# Mutations in a minibinder against YgiN

The target is quinol monooxygenase YgiN from Prevotellaceae.

Target sequence: MRRIVILFALVFSITAVAQENETMIVRLAEIEVYPQHLKEYLEFANEVDRLSVEQEPGVICLYPMQSAEDSTKIRILEIYASEKAYQQHLKTDHFQKYKQGTLHMVKDLKLPTMKPLDPETMKLIFKKQR

Starting minibinder: DEEELKKMLDLVEELKEKWKKKGEEKAPVGVKFILGMSEEELRKKYKSKEELERAIKVAEQGH

All structures and binding outcomes here are computed predictions, not measurements.

## 1. Positions 55 and 57

The mutations are A to T at position 55 and K to E at position 57, where the binder grazes target L103 and D108, respectively. Predicted affinity is essentially unchanged, and the starting design remains the parent. T55 packs against target L103, but binder A59 loses that contact, so gains and losses may cancel.

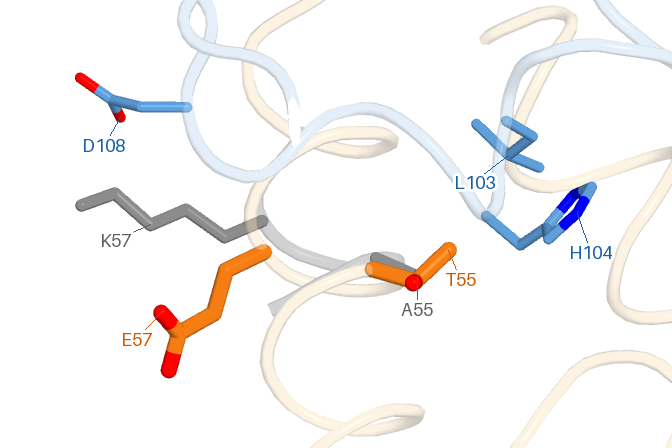
The mutations at 55 and 57 near target L103, H104 and D108, with old side chains gray, new ones orange and target residues blue. Each close-up shows one of several predicted models, with close polar atoms joined by dashes; the text goes by what most predictions agree on, which may be fewer bonds.

## 2. Positions 33, 54 and 55

This mutant combines F to D at position 33, R to W at 54 and A to W at 55. F33 contacts target Q96, K99 and Q100, R54 hydrogen-bonds to target Y34 and lies against K107, and A55 skims target L103. The modelled interface deteriorates sharply. No reliable pose emerges, and crowding by the adjacent tryptophans is one possible cause.

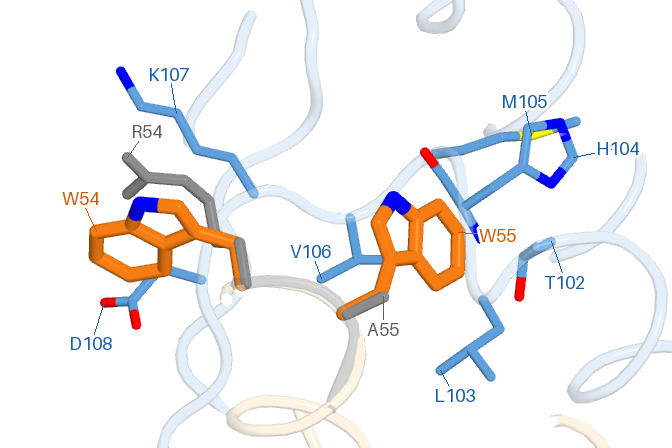
Tryptophans at 54 and 55, overlaid on the parent's pose beside target residues T102 to D108.

## 3. Positions 45, 46 and 63

The mutations are K to H at position 45, Y to L at 46 and H to I at 63. K45 brushes target Q100 and H104, Y46 rests on H104, and H63 hydrogen-bonds to target Y86 beside L90 and L111. Predicted affinity falls. The pose is uncertain, but isoleucine cannot make histidine's side-chain hydrogen bonds, which may contribute.

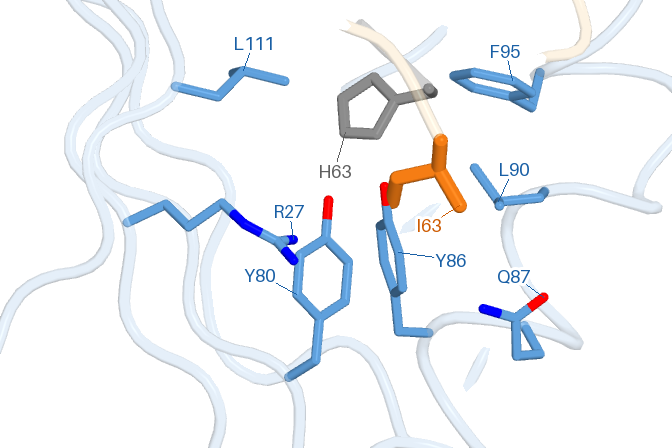
H to I at 63, superimposed on the parent's pose near target Y86, L90 and L111.

## 4. Positions 45, 46 and 61

Here the binder takes K to R at position 45, Y to E at 46 and Q to L at 61. K45 and Y46 adjoin target H104, while Q61 lightly touches target L109 and L111. The modelled interaction gets weaker. R45 bonds to the target's Q100 backbone and L61 packs on target L109, but E46 hardly reaches H104. Binder V29 and V58 also lose packing, and these losses may outweigh the gains.

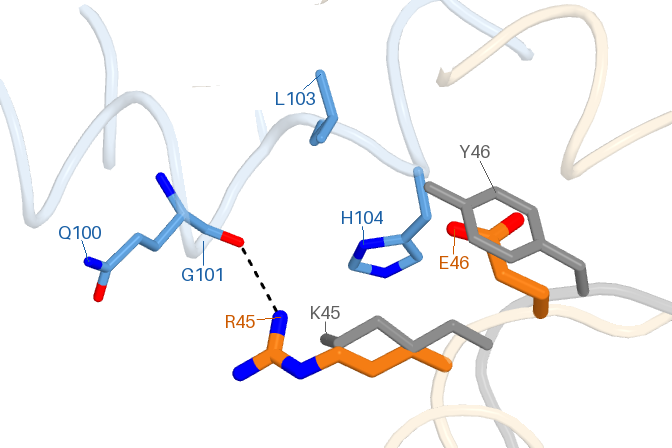
K to R at 45 and Y to E at 46, near target Q100 and H104.

## 5. Positions 33 and 62

The mutations are F to A at position 33, which contacts target Q96, K99 and Q100, and G to P at 62, which grazes target L109 and L111. Predicted affinity rises, and this mutant becomes the parent. A33 retains target Q100, and P62 packs against target L111. Binder V29 gains contact with target Q96, V58 reaches target L103, and H63 bonds to target E78. Proline may stiffen the binder's tail, though neither mutation is tested alone.

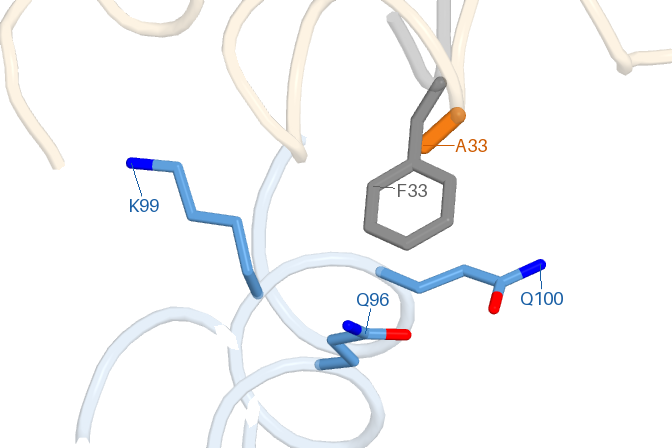
F to A at 33 beside target Q96, K99 and Q100.

## 6. Positions 26, 33 and 55

This mutant carries K to Q at position 26, A to H at 33 and A to N at 55. K26 has no stable partner, A33 contacts target Q100, and A55 skims target L103. The modelled interface improves, and all three mutations are carried forward. H33 hydrogen-bonds to the target backbone at Q100, and N55 does so at L103 and V106, while Q26 makes no lasting contact. Satisfying exposed backbone groups plausibly explains the gain.

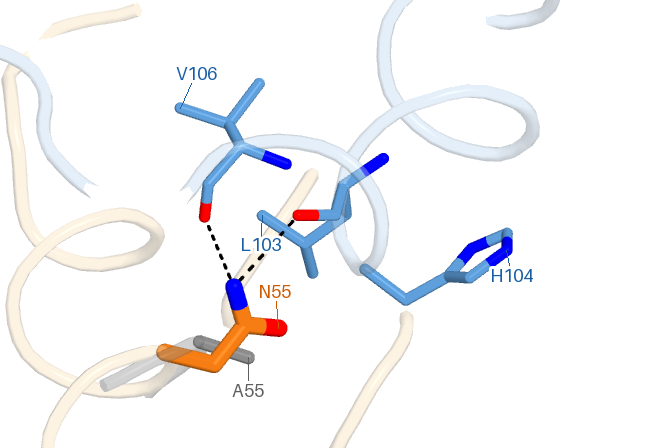
A to N at 55 beside target L103, H104 and V106.

## 7. Positions 29, 33 and 45

The mutations are V to H at position 29, H to S at 33 and K to S at 45. V29 sits against target F95, Q96 and K99, H33 bonds to target Q100, and K45 now packs on target H104. The combination is computed to be highly unfavorable. It yields no dependable pose, possibly because histidine fits valine's site poorly and the serines fall short of their partners.

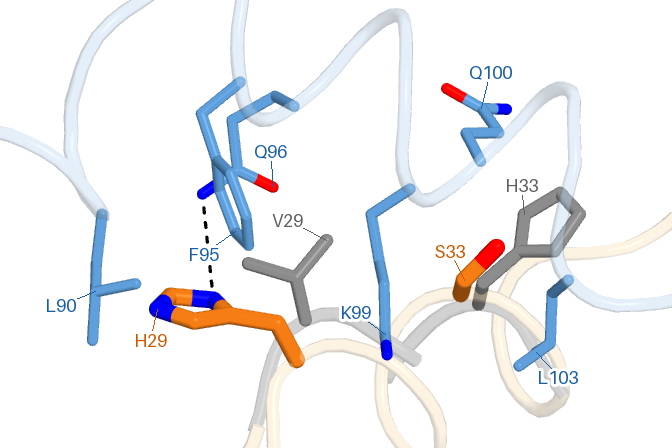
V to H at 29 and H to S at 33, near target F95, Q96, K99 and Q100.

## 8. Positions 34, 59 and 63

The binder receives I to M at position 34, A to L at 59 and H to D at 63. I34 and A59 contact target L103, while H63 bonds to target E78, Y86 and K99 amid Y86, L90, F95 and L111. Predicted affinity falls steeply. L59 keeps target L103, but M34 scarcely touches it. D63 bonds to target R27 and Y86 through its backbone, yet loses E78 and most of the ring's packing. Aspartate probably suits this partly hydrophobic site, with its acidic E78, poorly.

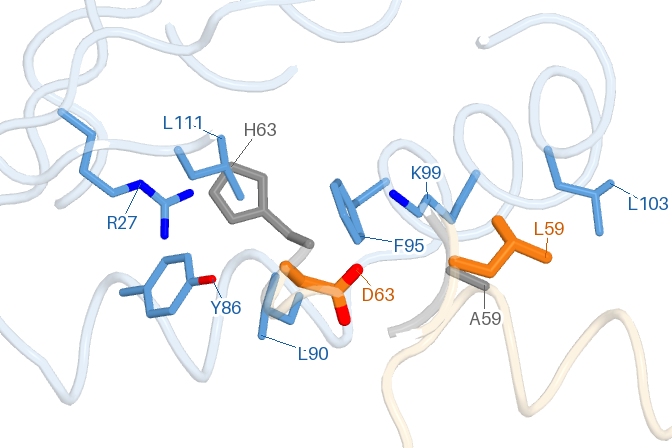
H to D at 63 and A to L at 59, with target R27, Y86, L90 and L103.

## 9. Positions 55, 61 and 62

The mutations are N to H at position 55, Q to E at 61 and P to D at 62. N55 bonds to the target backbone, Q61 rests on target L109, and P62 on target L111. The modelled interaction gets much weaker. Although the pose is unresolved, acidic side chains beside these leucines could be costly, as could losing the asparagine's bonds.

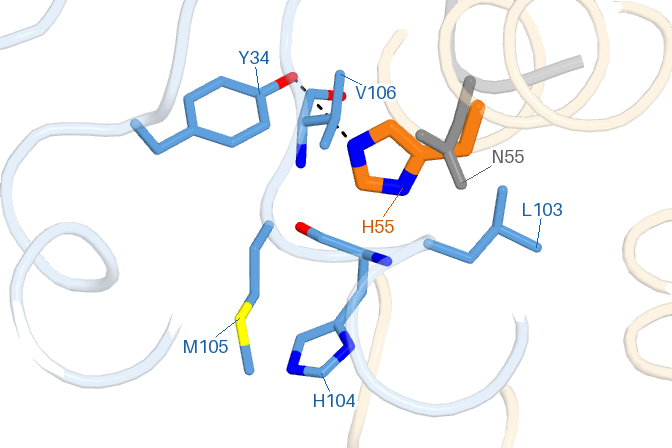
N to H at 55 near target L103 and V106.

## 10. Positions 29, 46 and 51

This mutant has V to I at position 29, Y to E at 46 and E to S at 51. V29 packs against target F95, Q96 and K99, while Y46 and E51 only brush target H104 and Y34, respectively. Predicted affinity drops markedly. Without a trustworthy pose, the contacts offer no explanation.

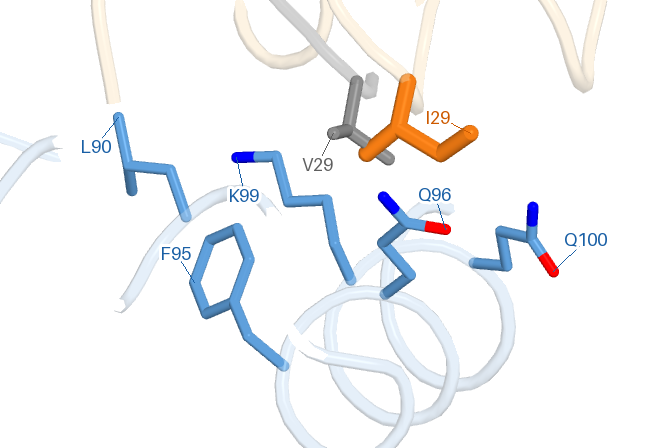
V to I at 29 beside target F95, Q96 and K99.

## 11. Positions 45, 54 and 55

The mutations are K to E at position 45, R to L at 54 and N to K at 55. These positions contact target H104, K107 and the L103 and V106 backbone, respectively. The modelled interface deteriorates severely. No pose is reliable, but lysine is unlikely to reproduce the bonding geometry of a short amide.

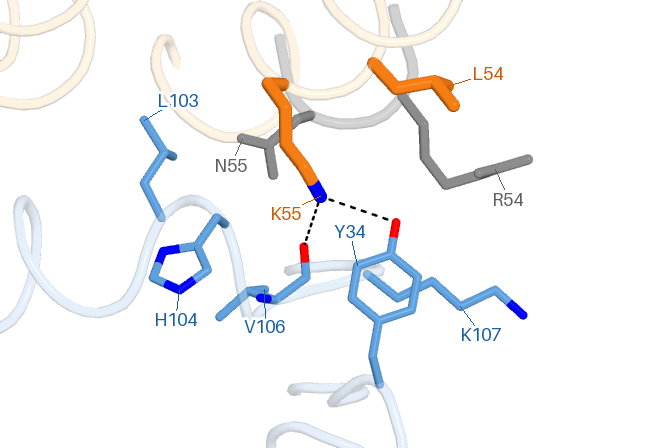
N to K at 55 and R to L at 54, near target L103, V106 and K107.

## 12. Positions 51, 54 and 62

Here the mutations are E to W at position 51, R to H at 54 and P to V at 62. E51 grazes target Y34, R54 lies along target K107, and P62 meets target L111. Together they are computed to be strongly unfavorable. The binder's placement is uncertain, with added bulk and a looser tail both possible causes.

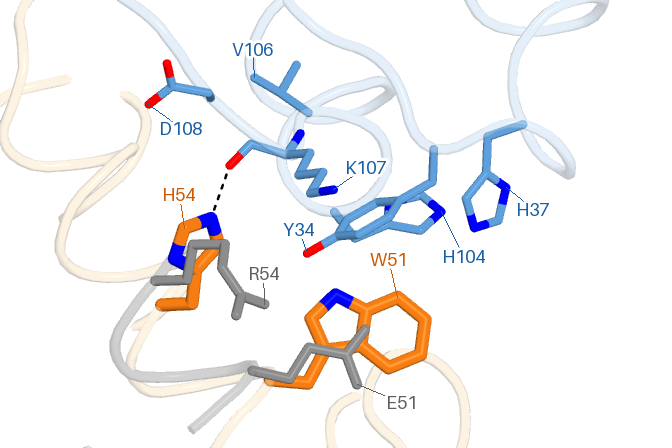
R to H at 54 and E to W at 51, near target Y34 and K107.

## 13. Positions 29, 30 and 33

The mutant combines V to I at position 29, G to A at 30 and H to L at 33. V29 contacts target F95, Q96 and K99, G30 skims target K99 and L103, and H33 bonds to target Q100. The modelled interaction weakens greatly. A30 and L33 both pack on target L103, but the Q100 bond disappears and I29 keeps only Q96. Extra bulk may displace the binder, since its A59 and H63 also lose contacts.

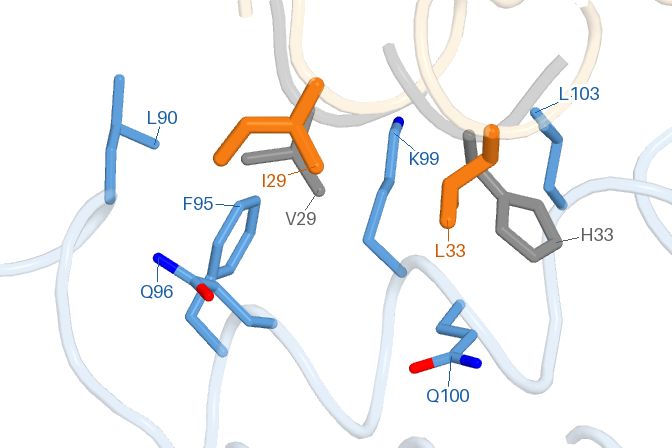
V to I at 29 and H to L at 33, facing target Q96, Q100 and L103.

## 14. Positions 24, 45 and 46

The mutations are E to P at position 24, K to R at 45 and Y to F at 46. E24 has no steady partner, K45 packs on target H104, and Y46 brushes it. Predicted affinity falls sharply despite the conservative changes at 45 and 46. R45 retains H104, while F46 drifts away. Binder H33 and N55 lose their bonds to target Q100 and V106, suggesting a wider shift of unclear origin.

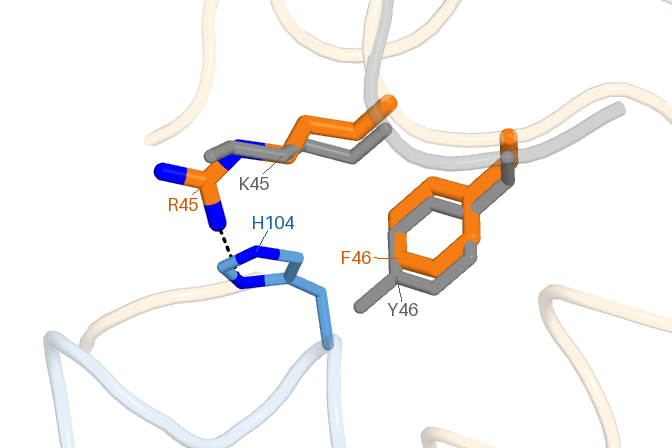
K to R at 45 and Y to F at 46, with target H104.

## 15. Positions 29, 33 and 55

This mutant carries V to Q at position 29, H to E at 33 and N to Q at 55. V29 packs around target F95, and H33 and N55 bond to the target backbone. The modelled interface deteriorates substantially. No convincing pose results. Glutamate normally cannot donate a hydrogen bond to a backbone carbonyl, which may be part of the cost.

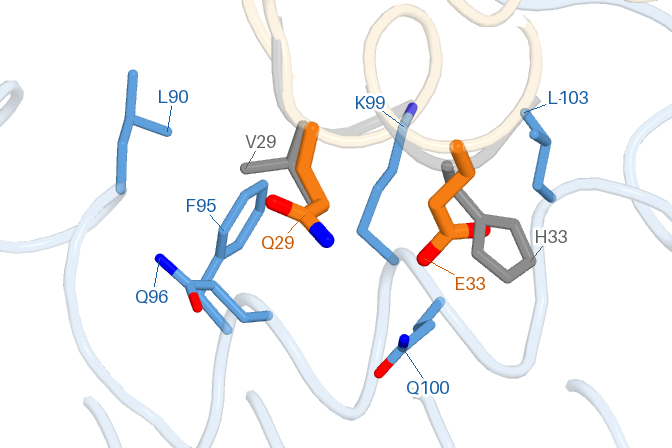
V to Q at 29 and H to E at 33, near target F95, K99 and Q100.

## 16. Positions 12, 34 and 45

The mutations are V to I at position 12, I to L at 34 and K to L at 45. V12 makes no stable target contact, I34 rests on target L103, and K45 on target H104. The modelled interaction gets stronger, making this mutant the parent. The partners are unchanged, so the contacts do not explain the gain, though the leucines may fit these surfaces more snugly.

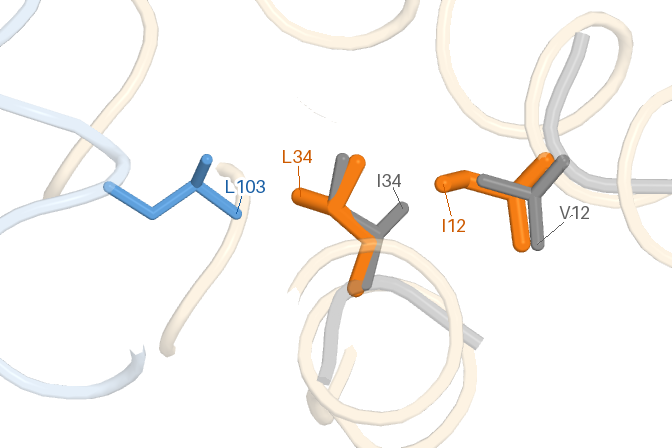
I to L at 34 and V to I at 12, with target L103.

## 17. Positions 30 and 46

The binder takes G to D at position 30, which grazes target K99 and L103, and Y to W at 46, which now packs on target H104. Predicted affinity falls a long way. The pose is unreliable, but both residues are larger, and position 30 may have little room for a side chain.

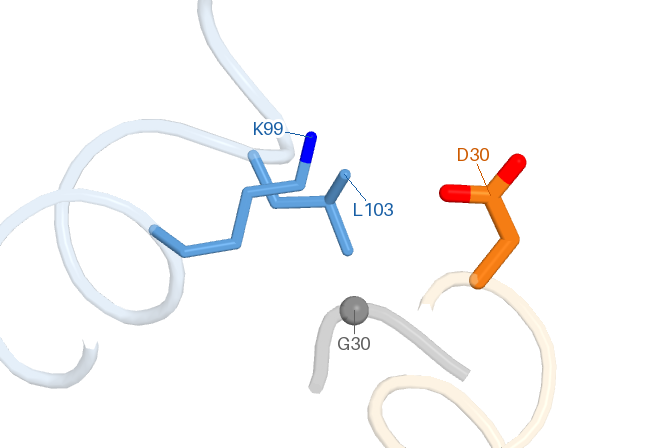
G to D at 30, overlaid on the parent's pose beside target K99 and L103.

## 18. Positions 45, 62 and 63

The mutations are L to N at position 45, P to M at 62 and H to Y at 63. L45 contacts target H104, P62 contacts target L111, and H63 bonds to target E78, Y86 and K99. The set is computed to be very unfavorable. N45 keeps H104, but M62 makes only glancing contacts. Y63 retains target E78, F95 and L111 while losing Y86, L90 and K99, suggesting that the tail no longer seats properly.

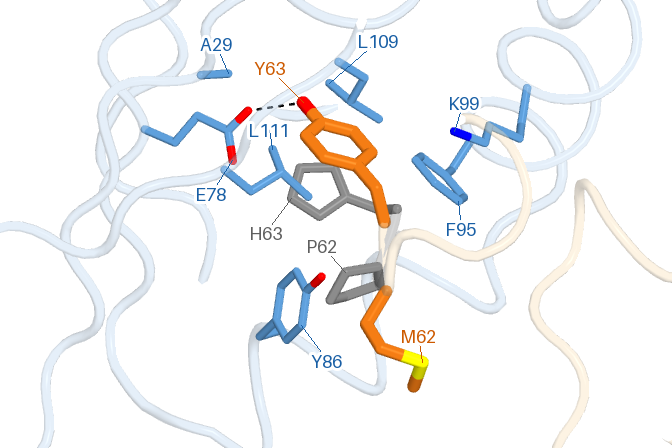
H to Y at 63 and P to M at 62, near target E78, Y86, F95 and L111.

## 19. Positions 33 and 55

This mutant pairs H to F at position 33 with N to Q at 55. H33 bonds to the target backbone at Q100, and N55 at L103 and V106. The modelled interaction gets far weaker. F33 packs on target K99 and Q100 without a hydrogen bond. Q55 keeps its backbone bonds and adds one to target H104, yet binder V29, R54 and A59 lose packing. The longer amide may hold the surfaces apart, though its effect is not isolated.

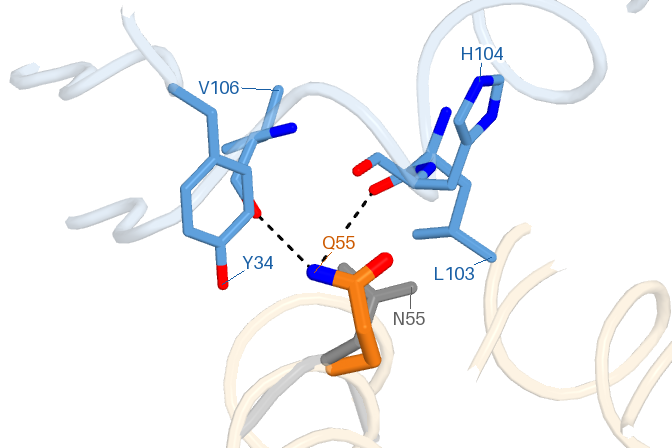
N to Q at 55 beside target L103, H104 and V106.

## What the predictions favor

The best design is mutant 16, which also inherits the mutations of mutants 5 and 6, with histidine superseding alanine at 33. Its interface is confidently modelled, and its predicted affinity is far above that of the starting design.

Final minibinder: DEEELKKMLDLIEELKEKWKKKGEEQAPVGVKHLLGMSEEELRKLYKSKEELERNIKVAEQPH

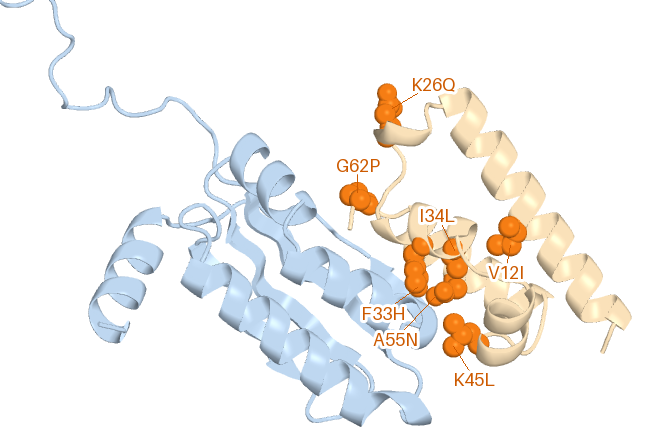
The final complex, with the target pale blue, the binder pale orange and side chains that differ from the start as orange spheres.

Because mutations come in groups, individual preferences remain inferences. The predictions favor compact hydrogen-bonding side chains at binder positions 33 and 55: histidine for the target's Q100 backbone and asparagine for its L103 and V106 backbone. At 63 they favor histidine, which bonds to target E78 and Y86 while packing among L90, F95 and L111.

Modest nonpolar residues supply most of the remaining fit: V29 against target F95, Q96 and K99, L34 and A59 against target L103, V58 against target V106 and L109, and P62 against target L111. Binder L45 and Y46 cover target H104, R54 engages target Y34 and K107, and Q61 rests on target L109.

The models argue against extra bulk at 29, 30 and 55, acidic residues at 33, 46, 62 or 63, and replacing R54 or H63. Added contacts in one place are not enough when packing or backbone bonds are lost elsewhere.